The site on sporulation protein YabP, from Eubacteriales, posed a problem of mixed chemistry. Acidic and basic side chains lay among hydrophobic patches and glycine-containing loops, so an antibody Fv had to accommodate charge, nonpolar surface and exposed backbone together. All structures and outcomes described here were computed, and none was verified by experiment.

Target sequence: MGFLEKLIRKKAPNGATAKRSRAMELHGQAIKYVTERVDENDNVVGRGGSISVRNGELLLFSSDKILLRADIASLDASYLLSGDGVVLTAPNLEEEGKERRYVAYFVYYRK

Starting Fv: VH: EVQLVESGGGLVKPGGSLRLSCAASGFTISNQEFSWVRQTPEKRLEWVATIGEDDETKYFPDSVQGRFTISRDNAKNSLYLQMNSLRAEDTAVYYCARFGWGKTVDEFDSWGQGTTVTVSS VL: DIVMTQTPLSLSVTPGQPASISCKSSQSSLKKNFAGLTNWYLQKPGQSPQLLIYLLSKRASGVPDRFSGSGSGTDFTLKISRVEAEDVGVYYCLQDNGKLLTFGGGTKVEIK

Co-folded model of the target and the binder:
């Protein structure tokens, strides 16, 4: 049981319809930065960007590159307890299915 | 072989209506996003409609909003663009296109050959 | 409200020489960053548009590696490292902001 599990407000859904619905909630979300936990440390791996959802895939774009491209059926998307981000866990299609776990922090729109 | 074929273009007077068809072959159109794009006589490309993976999600630019609608008939493997209250500026070659990325779309976009709509008196 | 401004309007290029085409988004990308959803198309004479580059920098299937795309924020570039005779036509950028699609005005490329 990892540190991030204690921070998750909404556990990732299991069913295909629920997974698609969760992914669509994230579509168009602007991203402040992205972190990856290595051992006990959170490393910033991207700044800026967005989440996009199309044709059964989710794309996490940050630092002018695709950090994660994921089949939604294999995606675990769990909101942070704080509500200001999401934990994305999936095999990364950009890396031949290497498992990735990123925390994407949302840009807040002030008005 | 993946193919999109547009039809239904023609000459129509301002204020008239026209229905364009896009027949797909080599794949099924269900659960995929499709768009209509037009090319004006000045060779500008203008997006005019999108239908999402389901029949509920539809987007239009302000220039055609309320005048155009898009639909899908899975049984005929076809898309339609209903154009009402046509104006001279709607004169264009109309393409049916599949944009995007993801597992339900080929690695590259598909465009049809186009069908010509002329709106004039 | 997004306008994609594409420059130059035309290029006349000696075969074997490089070419560069620029596309600039007017503004709304500051509220949502969709830089990764920029595509490039080529319309050869008498043909429908064909995809060259999608998701900013990925080459479509069958597109030679002399074509490359790049950019960030509001500025996007298509480069052709060595122009060949079959590269003639009109090039268009497209920005997809998740709901709306906006094309650039086009760049005509000719061989001199």
């Amino acid at each position: 049981m990892g540190f991030l599990e204690k921070l998750i407000r909404k556990k990732a859904p299991n069913g295909a319809t629920a997974k698609r619905s969760r992914a669509m909630e994230l579509h168009g979300q602007a991203i402040k930065y992205v972190t990856e936990r290595v051992d006990e440390n959170d490393n910033v791996v991207g700044r800026g960007g967005s989440i996009s959802v199309r044709n059964g895939e989710l794309l996490l774009f940050s630092s002018d590159k695709i950090l994660l491209r994921a089949d939604i059926a294999s995606l675990d998307a769990s909101y942070l307890l704080s509500g200001d981000g999401v934990v994305l866990t999936a095999p990364n299609l950009e890396e031949e299915g290497k498992e990735r776990r990123y925390v994407a922090y949302f840009v807040y729109y002030r008005k | 072989e993946v193919q999109l074929v547009e039809s239904g273009g023609g000459l129509v007077k301002p204020g008239g209506s026209l229905r364009l068809s896009c027949a797909a072959s080599g794949f099924t159109i269900s659960n995929q996003e499709f768009s209509w794009v037009r090319q004006t006589p000045e060779k500008r490309l203008e997006w005019v409609a999108t239908i999402g993976e389901d029949d509920e999600t539809k987007y239009f630019p302000d220039s055609v909003q309320g005048r155009f609608t898009i639909s899908r008939d899975n049984a005929k493997n076809s898309l339609y663009l209903q154009m009402n209250s046509l104006r001279a500026e709607d004169t264009a070659v109309y393409y049916c296109a599949r944009f995007g990325w993801g597992k339900t779309v080929d690695e590259f976009d598909s465009w049809g050959q186009g069908t010509t709509v002329t709106v004039s008196s | 409200d997004i306008v994609m401004t594409q420059t130059p309007l035309s290029l006349s290029v000696t075969p074997g020489q490089p070419a560069s085409i620029s596309c600039k988004s007017s503004q709304s990308s500051l509220k949502k960053n969709f830089a990764g959803l920029t595509n490039w198309y080529l319309q050869k004479p008498g043909q429908s548009p064909q995809l060259l580059i999608y998701l900013l920098s990925k080459r479509a299937s069958g597109v030679p590696d002399r074509f490359s795309g790049s950019g960030s924020g509001t500025d996007f570039t298509l480069k052709i490292s060595r122009v060949e005779a079959e590269d003639v036509g009109v090039y268009y950028c497209l920005q997809d902001n998740g709901k709306l699609l906006t094309f650039g005005g086009g760049t005509k490329v000719e061989i001199k």

Residues were numbered sequentially along each chain, without an antibody numbering scheme. Each variant was compared with the parent sequence, the best design up to that point.

## Variant 1

With light-chain Phe34→His and Asp96→His adopted, the Fv was predicted to bind more loosely. In the parent, Phe34 in CDR-L1 lay against target Gly28, and Asp96 in CDR-L3 formed a salt bridge with target Arg54. Histidine would make the first contact more polar and strip the second of its negative charge, although no reliable pose was obtained to confirm either effect.

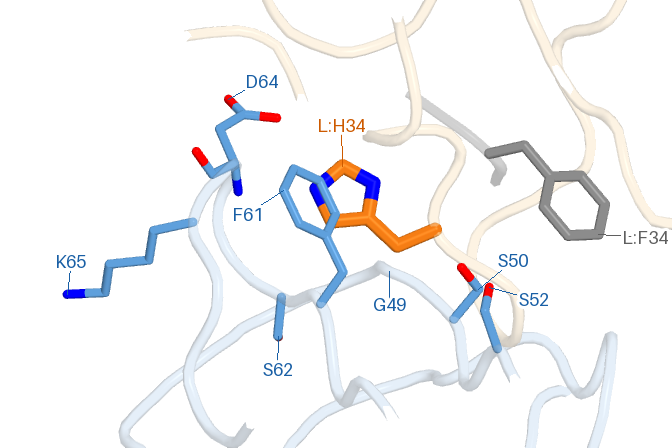
Light-chain Phe34→His superposed on the parent near target Ser50, Ser52 and Phe61, with the old side chain gray, the new one orange and target residues blue. Only one of the repeated predictions is pictured each time, with dashes for its possible hydrogen bonds; some don't hold up in repeat predictions, and the text doesn't count them.

## Variant 2

With heavy-chain Gly100→Leu and Thr104→Asn, both in CDR-H3, predicted binding went down. Gly100 had only grazed target Arg54, and Thr104 had no persistent contact. The variant could not be placed with confidence. Leucine may have crowded the arginine or restricted the loop, but the old contacts explained little.

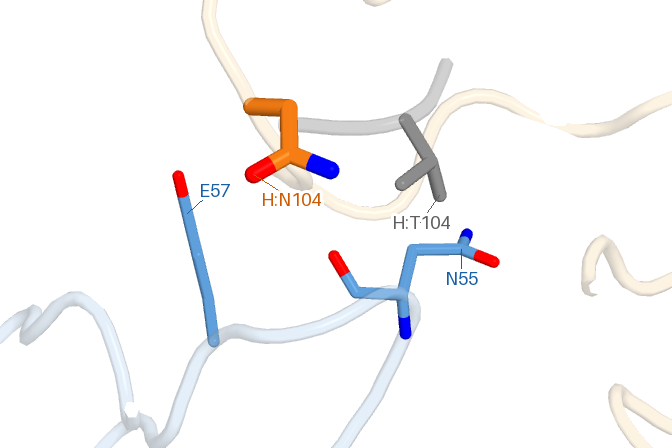
Heavy-chain Thr104→Asn superposed on the parent near target Asn55 and Glu57.

## Variant 3

Heavy-chain Thr104→Glu and light-chain Phe34→Ala together lowered the predicted affinity, and the binding mode became uncertain. Alanine removed the ring that had covered target Gly28, while glutamate added a charge with no established partner. Either could have been responsible.

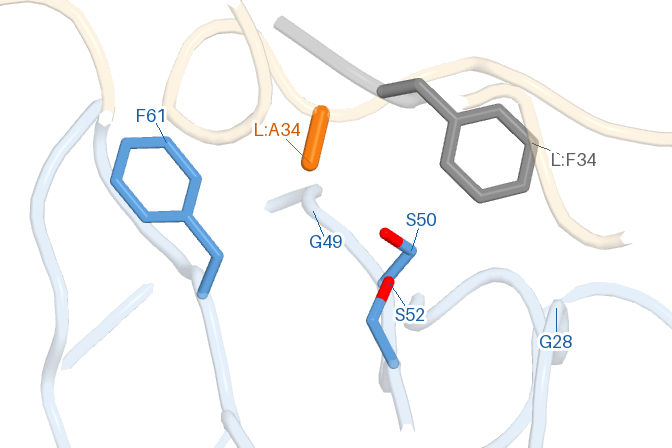
Light-chain Phe34→Ala with target Gly28, Ser50, Ser52 and Phe61.

## Variant 4

Once heavy-chain Trp101→Glu and light-chain Lys32→Tyr were introduced, the modelled Fv held the target more loosely. Trp101 in CDR-H3 had rested on target Ser52, Arg54, Glu57 and Leu59, with a backbone hydrogen bond to Asn55. Lys32 in CDR-L1 had lain against target Gly28. No dependable pose emerged, but exchanging a broad indole for a carboxylate near Glu57 plausibly cost packing and added repulsion.

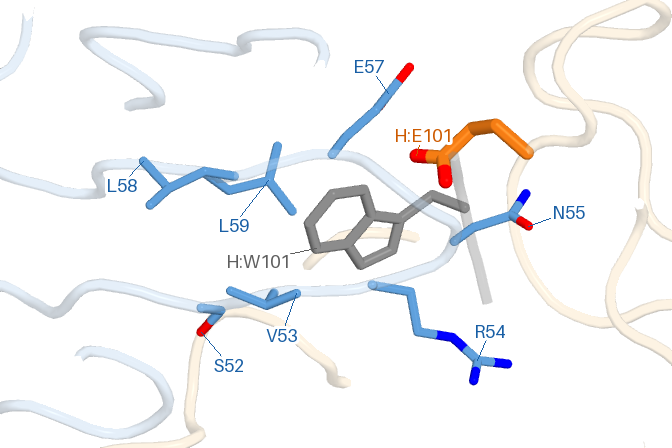
Heavy-chain Trp101→Glu with target Ser52, Arg54, Glu57 and Leu59.

## Variant 5

When heavy-chain Lys103→Arg was combined with light-chain Asp96→Asn and Gly98→Ala, predicted binding fell, and the pose was unresolved. Lys103 in CDR-H3 had paired with target Asp71 and made a backbone hydrogen bond to Glu57. In CDR-L3, Gly98 had only brushed target His27. Arginine preserved its charge, whereas asparagine could not preserve the Asp96 salt bridge to target Arg54, making that loss a reasonable but unisolated cause.

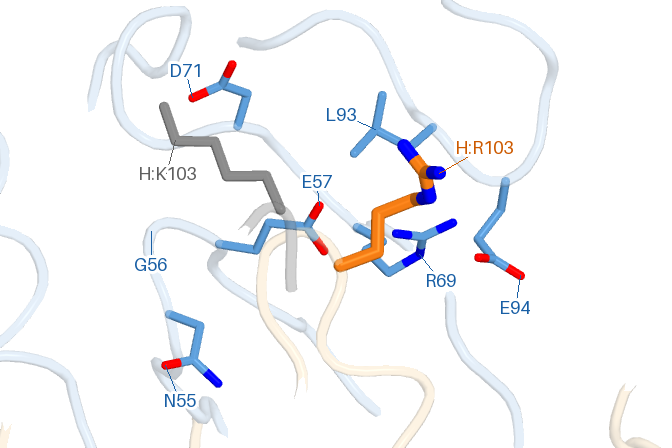
Heavy-chain Lys103→Arg superposed on the parent near target Glu57, Arg69 and Asp71.

## Variant 6

The combination of heavy-chain Glu53→Asp with light-chain Lys58→Arg and Lys99→Leu raised the predicted affinity. The shorter Asp53 in CDR-H2 kept the salt bridge to target Arg20. Arg58 in CDR-L2 kept the one to target Glu94, though it left Ile66 and approached the like-charged Arg69. Leu99 in CDR-L3 found a hydrophobic partner in target Met24, where lysine had made no stable contact.

Heavy-chain Asp54 also settled against target Arg20, and heavy-chain Glu33 engaged Asn55, while light-chain Lys31 left Tyr109. Adding nonpolar contact while retaining both ion pairs may have explained the gain. All three mutations entered the parent sequence.

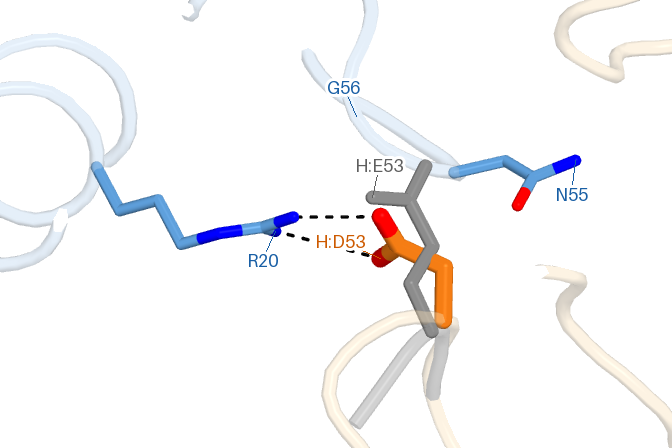
Heavy-chain Glu53→Asp, with parent and variant superposed, near target Arg20 and Asn55.

## Variant 7

With heavy-chain Gly102→Ser and light-chain Asp96→Gln in place, the Fv was expected to bind much more loosely and had no well-defined pose. Gly102 in CDR-H3 had made only glancing contact with target Asn55, Glu57 and Arg69. Asp96 had both packed and paired with target Arg54, and neutral glutamine could not supply the same electrostatic attraction.

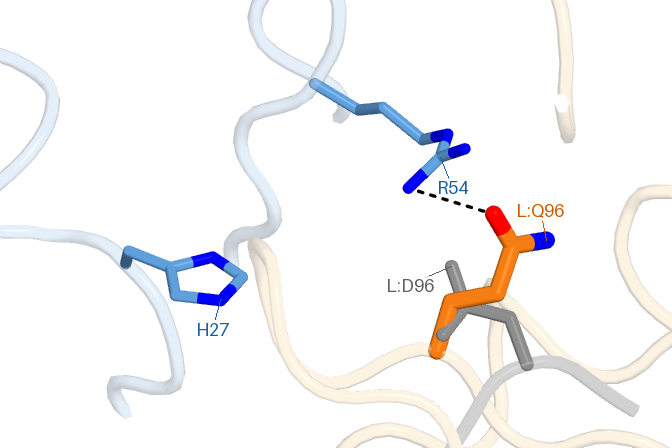
Light-chain Asp96→Gln with target His27 and Arg54.

## Variant 8

On introducing heavy-chain Thr50→Val and light-chain Lys31→Leu, predicted binding dropped sharply. Thr50 in CDR-H2 had lain at the fringe of target Arg54. Lys31 in CDR-L1 had shared a main-chain hydrogen bond with target Ala30 and packed against Tyr108. Both mutations replaced polar groups with branched hydrocarbon, and without a trustworthy pose their effects could not be separated.

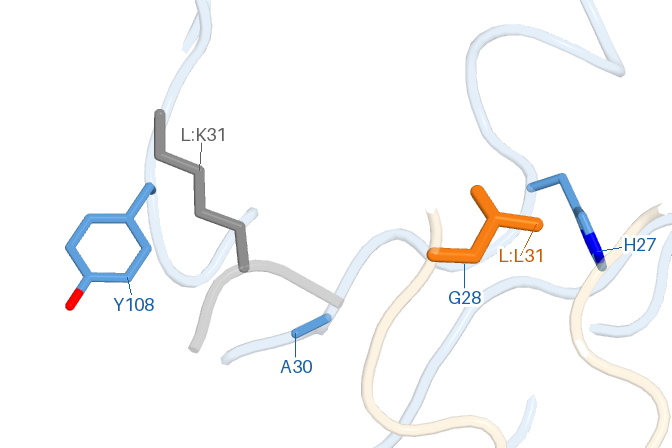
Light-chain Lys31→Leu superposed on the parent near target Ala30 and Tyr108.

## Variant 9

Light-chain Lys31→Gln and the reversion Leu99→Lys reduced the computed affinity. Gln31 retained both the main-chain bond to target Ala30 and the packing on Tyr108, so neither contact required a positive charge. Lys99 lost the contact with target Met24. This suggested that leucine had been useful, although an effect of the charge removed at position 31 could not be excluded.

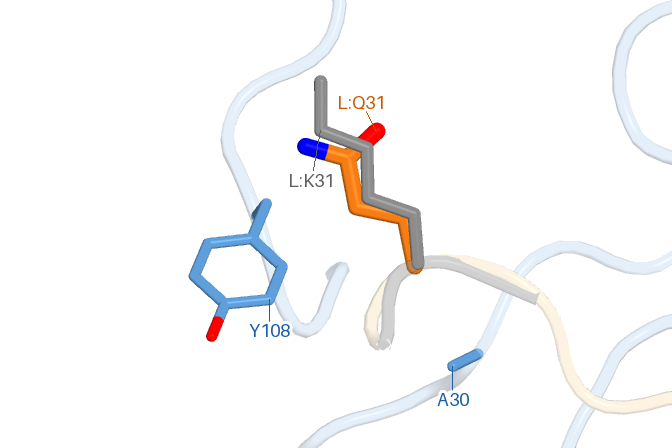
Light-chain Lys31→Gln with target Ala30 and Tyr108.

## Variant 10

Once heavy-chain Asp53→His and light-chain Arg58→Val were adopted, the Fv was predicted to bind far more weakly, with no credible pose. The mutations removed the charges that had paired with target Arg20 and Glu94, respectively. Valine would also have ended the repulsion from target Arg69, but this apparently did not compensate.

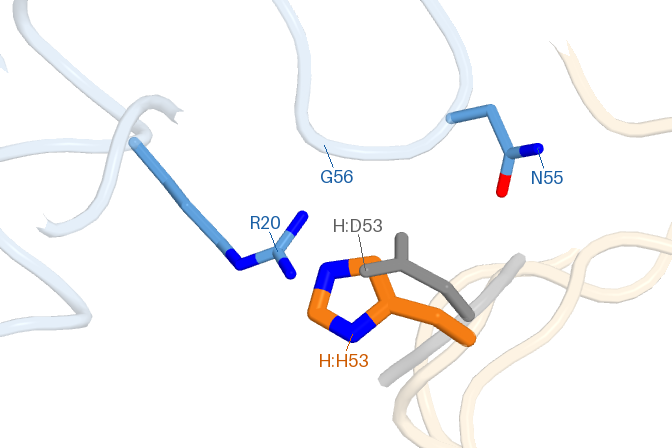
Heavy-chain Asp53→His superposed on the parent near target Arg20 and Asn55.

## Variant 11

With heavy-chain Val105→Thr and light-chain Lys32→Ser, modelled binding went down steeply. Neither residue at position 105 in CDR-H3 made lasting contact. Lys32 had hydrogen-bonded to the backbone of target His27 and packed on Gly28, whereas the short serine only skimmed Gly28 and Ala30.

The neighbors loosened too. Light-chain Lys31 left target Tyr108, and light-chain Asn33 lost its main-chain bond to Gly28 and its packing on Ala30. The long lysine therefore seemed to secure this whole stretch of CDR-L1.

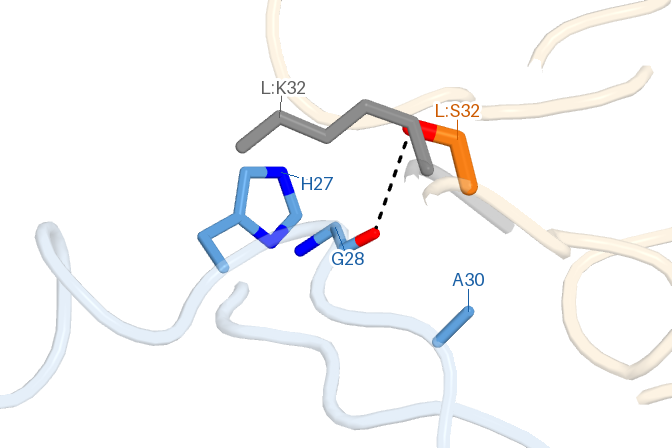
Light-chain Lys32→Ser with target His27, Gly28 and Ala30.

## Variant 12

Heavy-chain Trp101→Leu, together with light-chain Lys31→Leu and Lys32→His, greatly lowered the predicted affinity. In this parent, Trp101 packed against target Arg54, and the lysines held the target His27–Ala30 loop and Tyr108. The variant could not be reliably positioned. Leucine lacked an aromatic face for the arginine, and histidine lacked the reach of lysine, so several losses may have combined.

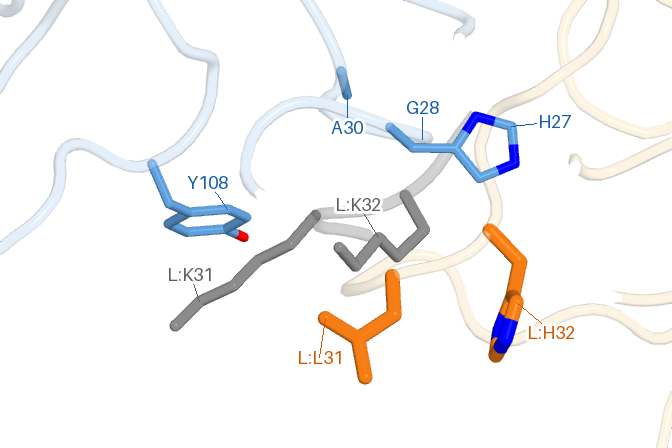
Light-chain Lys31→Leu and Lys32→His superposed on the parent near target His27, Gly28, Ala30 and Tyr108.

## Variant 13

Carrying heavy-chain Asp54→Gly and light-chain Phe34→Leu, the Fv was computed to bind much more loosely, and its pose was indeterminate. Glycine removed the CDR-H2 side chain that had rested on target Arg20. Leucine kept position 34 hydrophobic but gave up the flat ring that had covered target His27 and Gly28. Like the histidine and alanine results, this was consistent with a preference for phenylalanine, though each came with a second mutation.

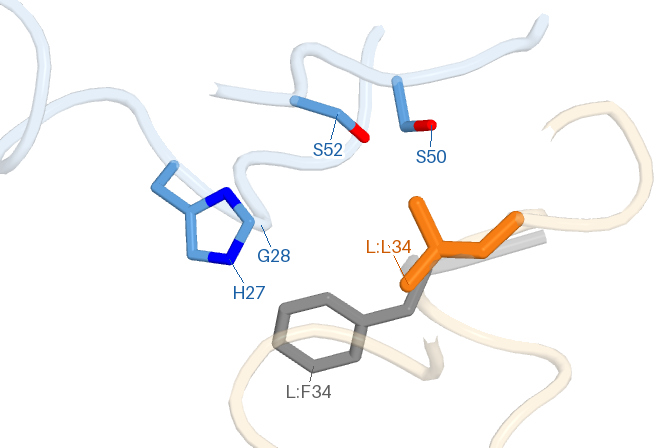
Light-chain Phe34→Leu with target His27, Gly28, Ser50 and Ser52.

## Variant 14

When heavy-chain Gly102→Ser was paired with light-chain Gly36→His, predicted binding went up. Ser102 remained in marginal contact with target Asn55, Glu57 and Arg69. His36 in CDR-L1 packed against target Phe61, which glycine had scarcely reached, and this meeting of rings was the likelier source of the gain. Heavy-chain Asp53 also came to rest on target Asn55, and light-chain Arg58 no longer lay close to Arg69.

Both mutations were carried forward. Tolerance of Ser102 here pointed to light-chain Asp96→Gln as the main liability in variant 7.

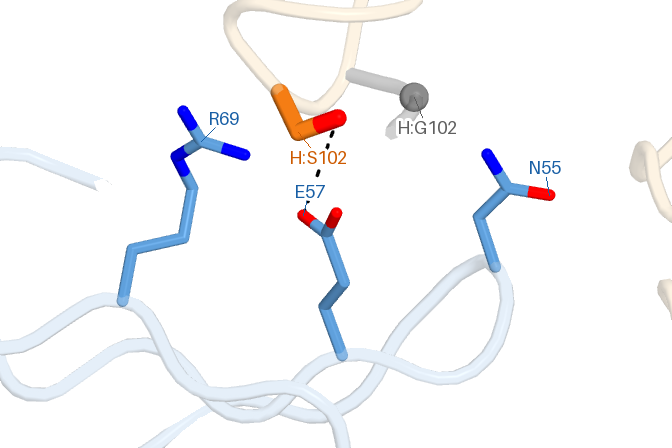
Heavy-chain Gly102→Ser, with parent and variant superposed, near target Asn55, Glu57 and Arg69.

## Variant 15

Heavy-chain Phe108→Tyr and light-chain Asn97→Gln increased the predicted affinity. Position 108 in CDR-H3 had no steady target contact with either ring. Gln97 in CDR-L3 gained a backbone hydrogen bond to target His27, where asparagine had been unengaged.

Light-chain Gly98 gained a backbone bond to target Arg54, and light-chain Leu55 packed on Ile66. In exchange, light-chain Asp96 lost a hydrogen bond to target His27, and heavy-chain Glu33 lost contacts with Asn55. The new backbone bonds suggested a resettling of CDR-L3, but neither mutation was tested alone. Both joined the parent sequence.

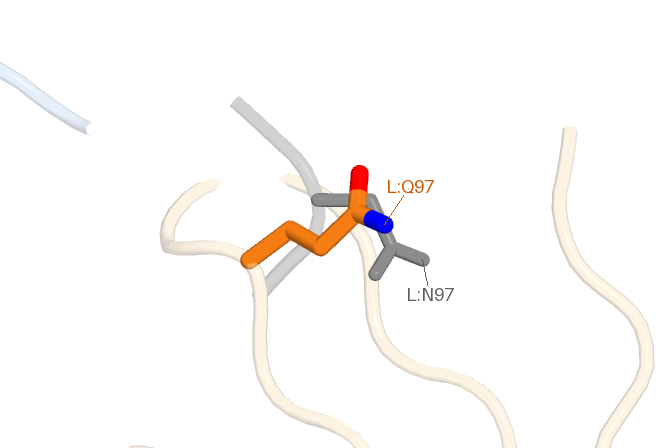
Light-chain Asn97→Gln, with no target residue near enough to be drawn.

## Variant 16

With light-chain Leu37→Phe and Gly98→Asn adopted, the Fv was predicted to bind far more loosely. Phe37 in CDR-L1 kept leucine's contact with target Ser52 and extended to His27, Gly28 and Ile51. Asn98 lost the backbone bond to target Arg54 and merely brushed His27.

Light-chain Leu99 gained packing on target Met24 and His27, but light-chain Phe34 and Gln97 lost His27, and light-chain Leu55 lost Ile66. The larger side chains appeared to have displaced existing contacts that were worth more than the new ones.

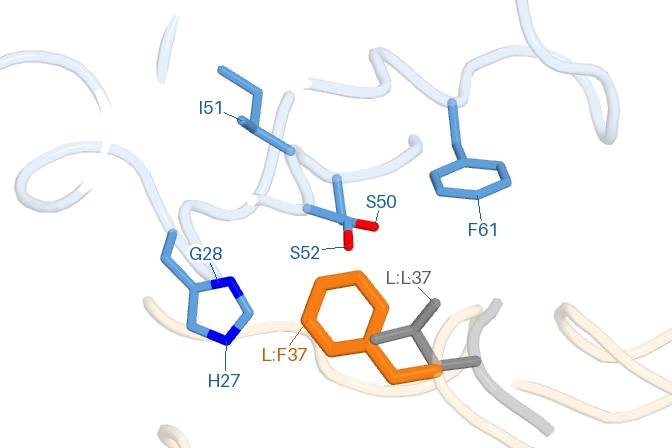
Light-chain Leu37→Phe with target His27, Gly28, Ile51 and Ser52.

## What the predictions favored

Variant 15 was the best design overall, with a confidently modelled interface and far stronger predicted binding than the starting Fv. It carried heavy-chain Glu53→Asp, Gly102→Ser and Phe108→Tyr, and light-chain Gly36→His, Lys58→Arg, Asn97→Gln and Lys99→Leu.

Best sequence: VH: EVQLVESGGGLVKPGGSLRLSCAASGFTISNQEFSWVRQTPEKRLEWVATIGDDDETKYFPDSVQGRFTISRDNAKNSLYLQMNSLRAEDTAVYYCARFGWSKTVDEYDSWGQGTTVTVSS VL: DIVMTQTPLSLSVTPGQPASISCKSSQSSLKKNFAHLTNWYLQKPGQSPQLLIYLLSRRASGVPDRFSGSGSGTDFTLKISRVEAEDVGVYYCLQDQGLLLTFGGGTKVEIK

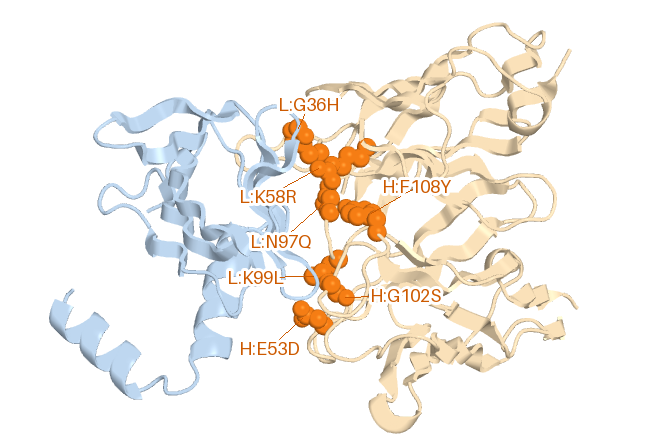
The whole final complex, with the target pale blue, the Fv pale orange and side chains that differ from the start shown as orange spheres.

The predictions favored complementary charges across the site. Target Arg54 took acidic partners at heavy-chain Glu33 and light-chain Asp96, and Arg20 took heavy-chain Asp53 and Asp54. Target Asp71 and Glu94 took basic partners at heavy-chain Lys103 and light-chain Arg58, respectively.

Between these ion pairs, the models favored rings and backbone hydrogen bonds. Light-chain Phe34 covered target His27 and Gly28, light-chain His36 met Phe61, and heavy-chain Trp101 lay on Ile66 and Arg69 in the final pose. Light-chain Lys31, Lys32 and Asn33 bonded to the backbone of the target His27–Ala30 loop, while the CDR-H3 backbone held Asn55. Leucine suited light-chain positions 37 and 55, against target Ser52 and Ile66, and probably position 99, although its Met24 contact was absent from the final model.

Because mutations were always tested in groups, individual preferences remained inferences. The predictions argued against neutralizing the salt bridges, especially at light-chain Asp96, and against replacing heavy-chain Trp101 or light-chain Phe34. They also disfavored shortening light-chain Lys32 and adding bulk at heavy-chain Gly100 or light-chain Leu37 and Gly98.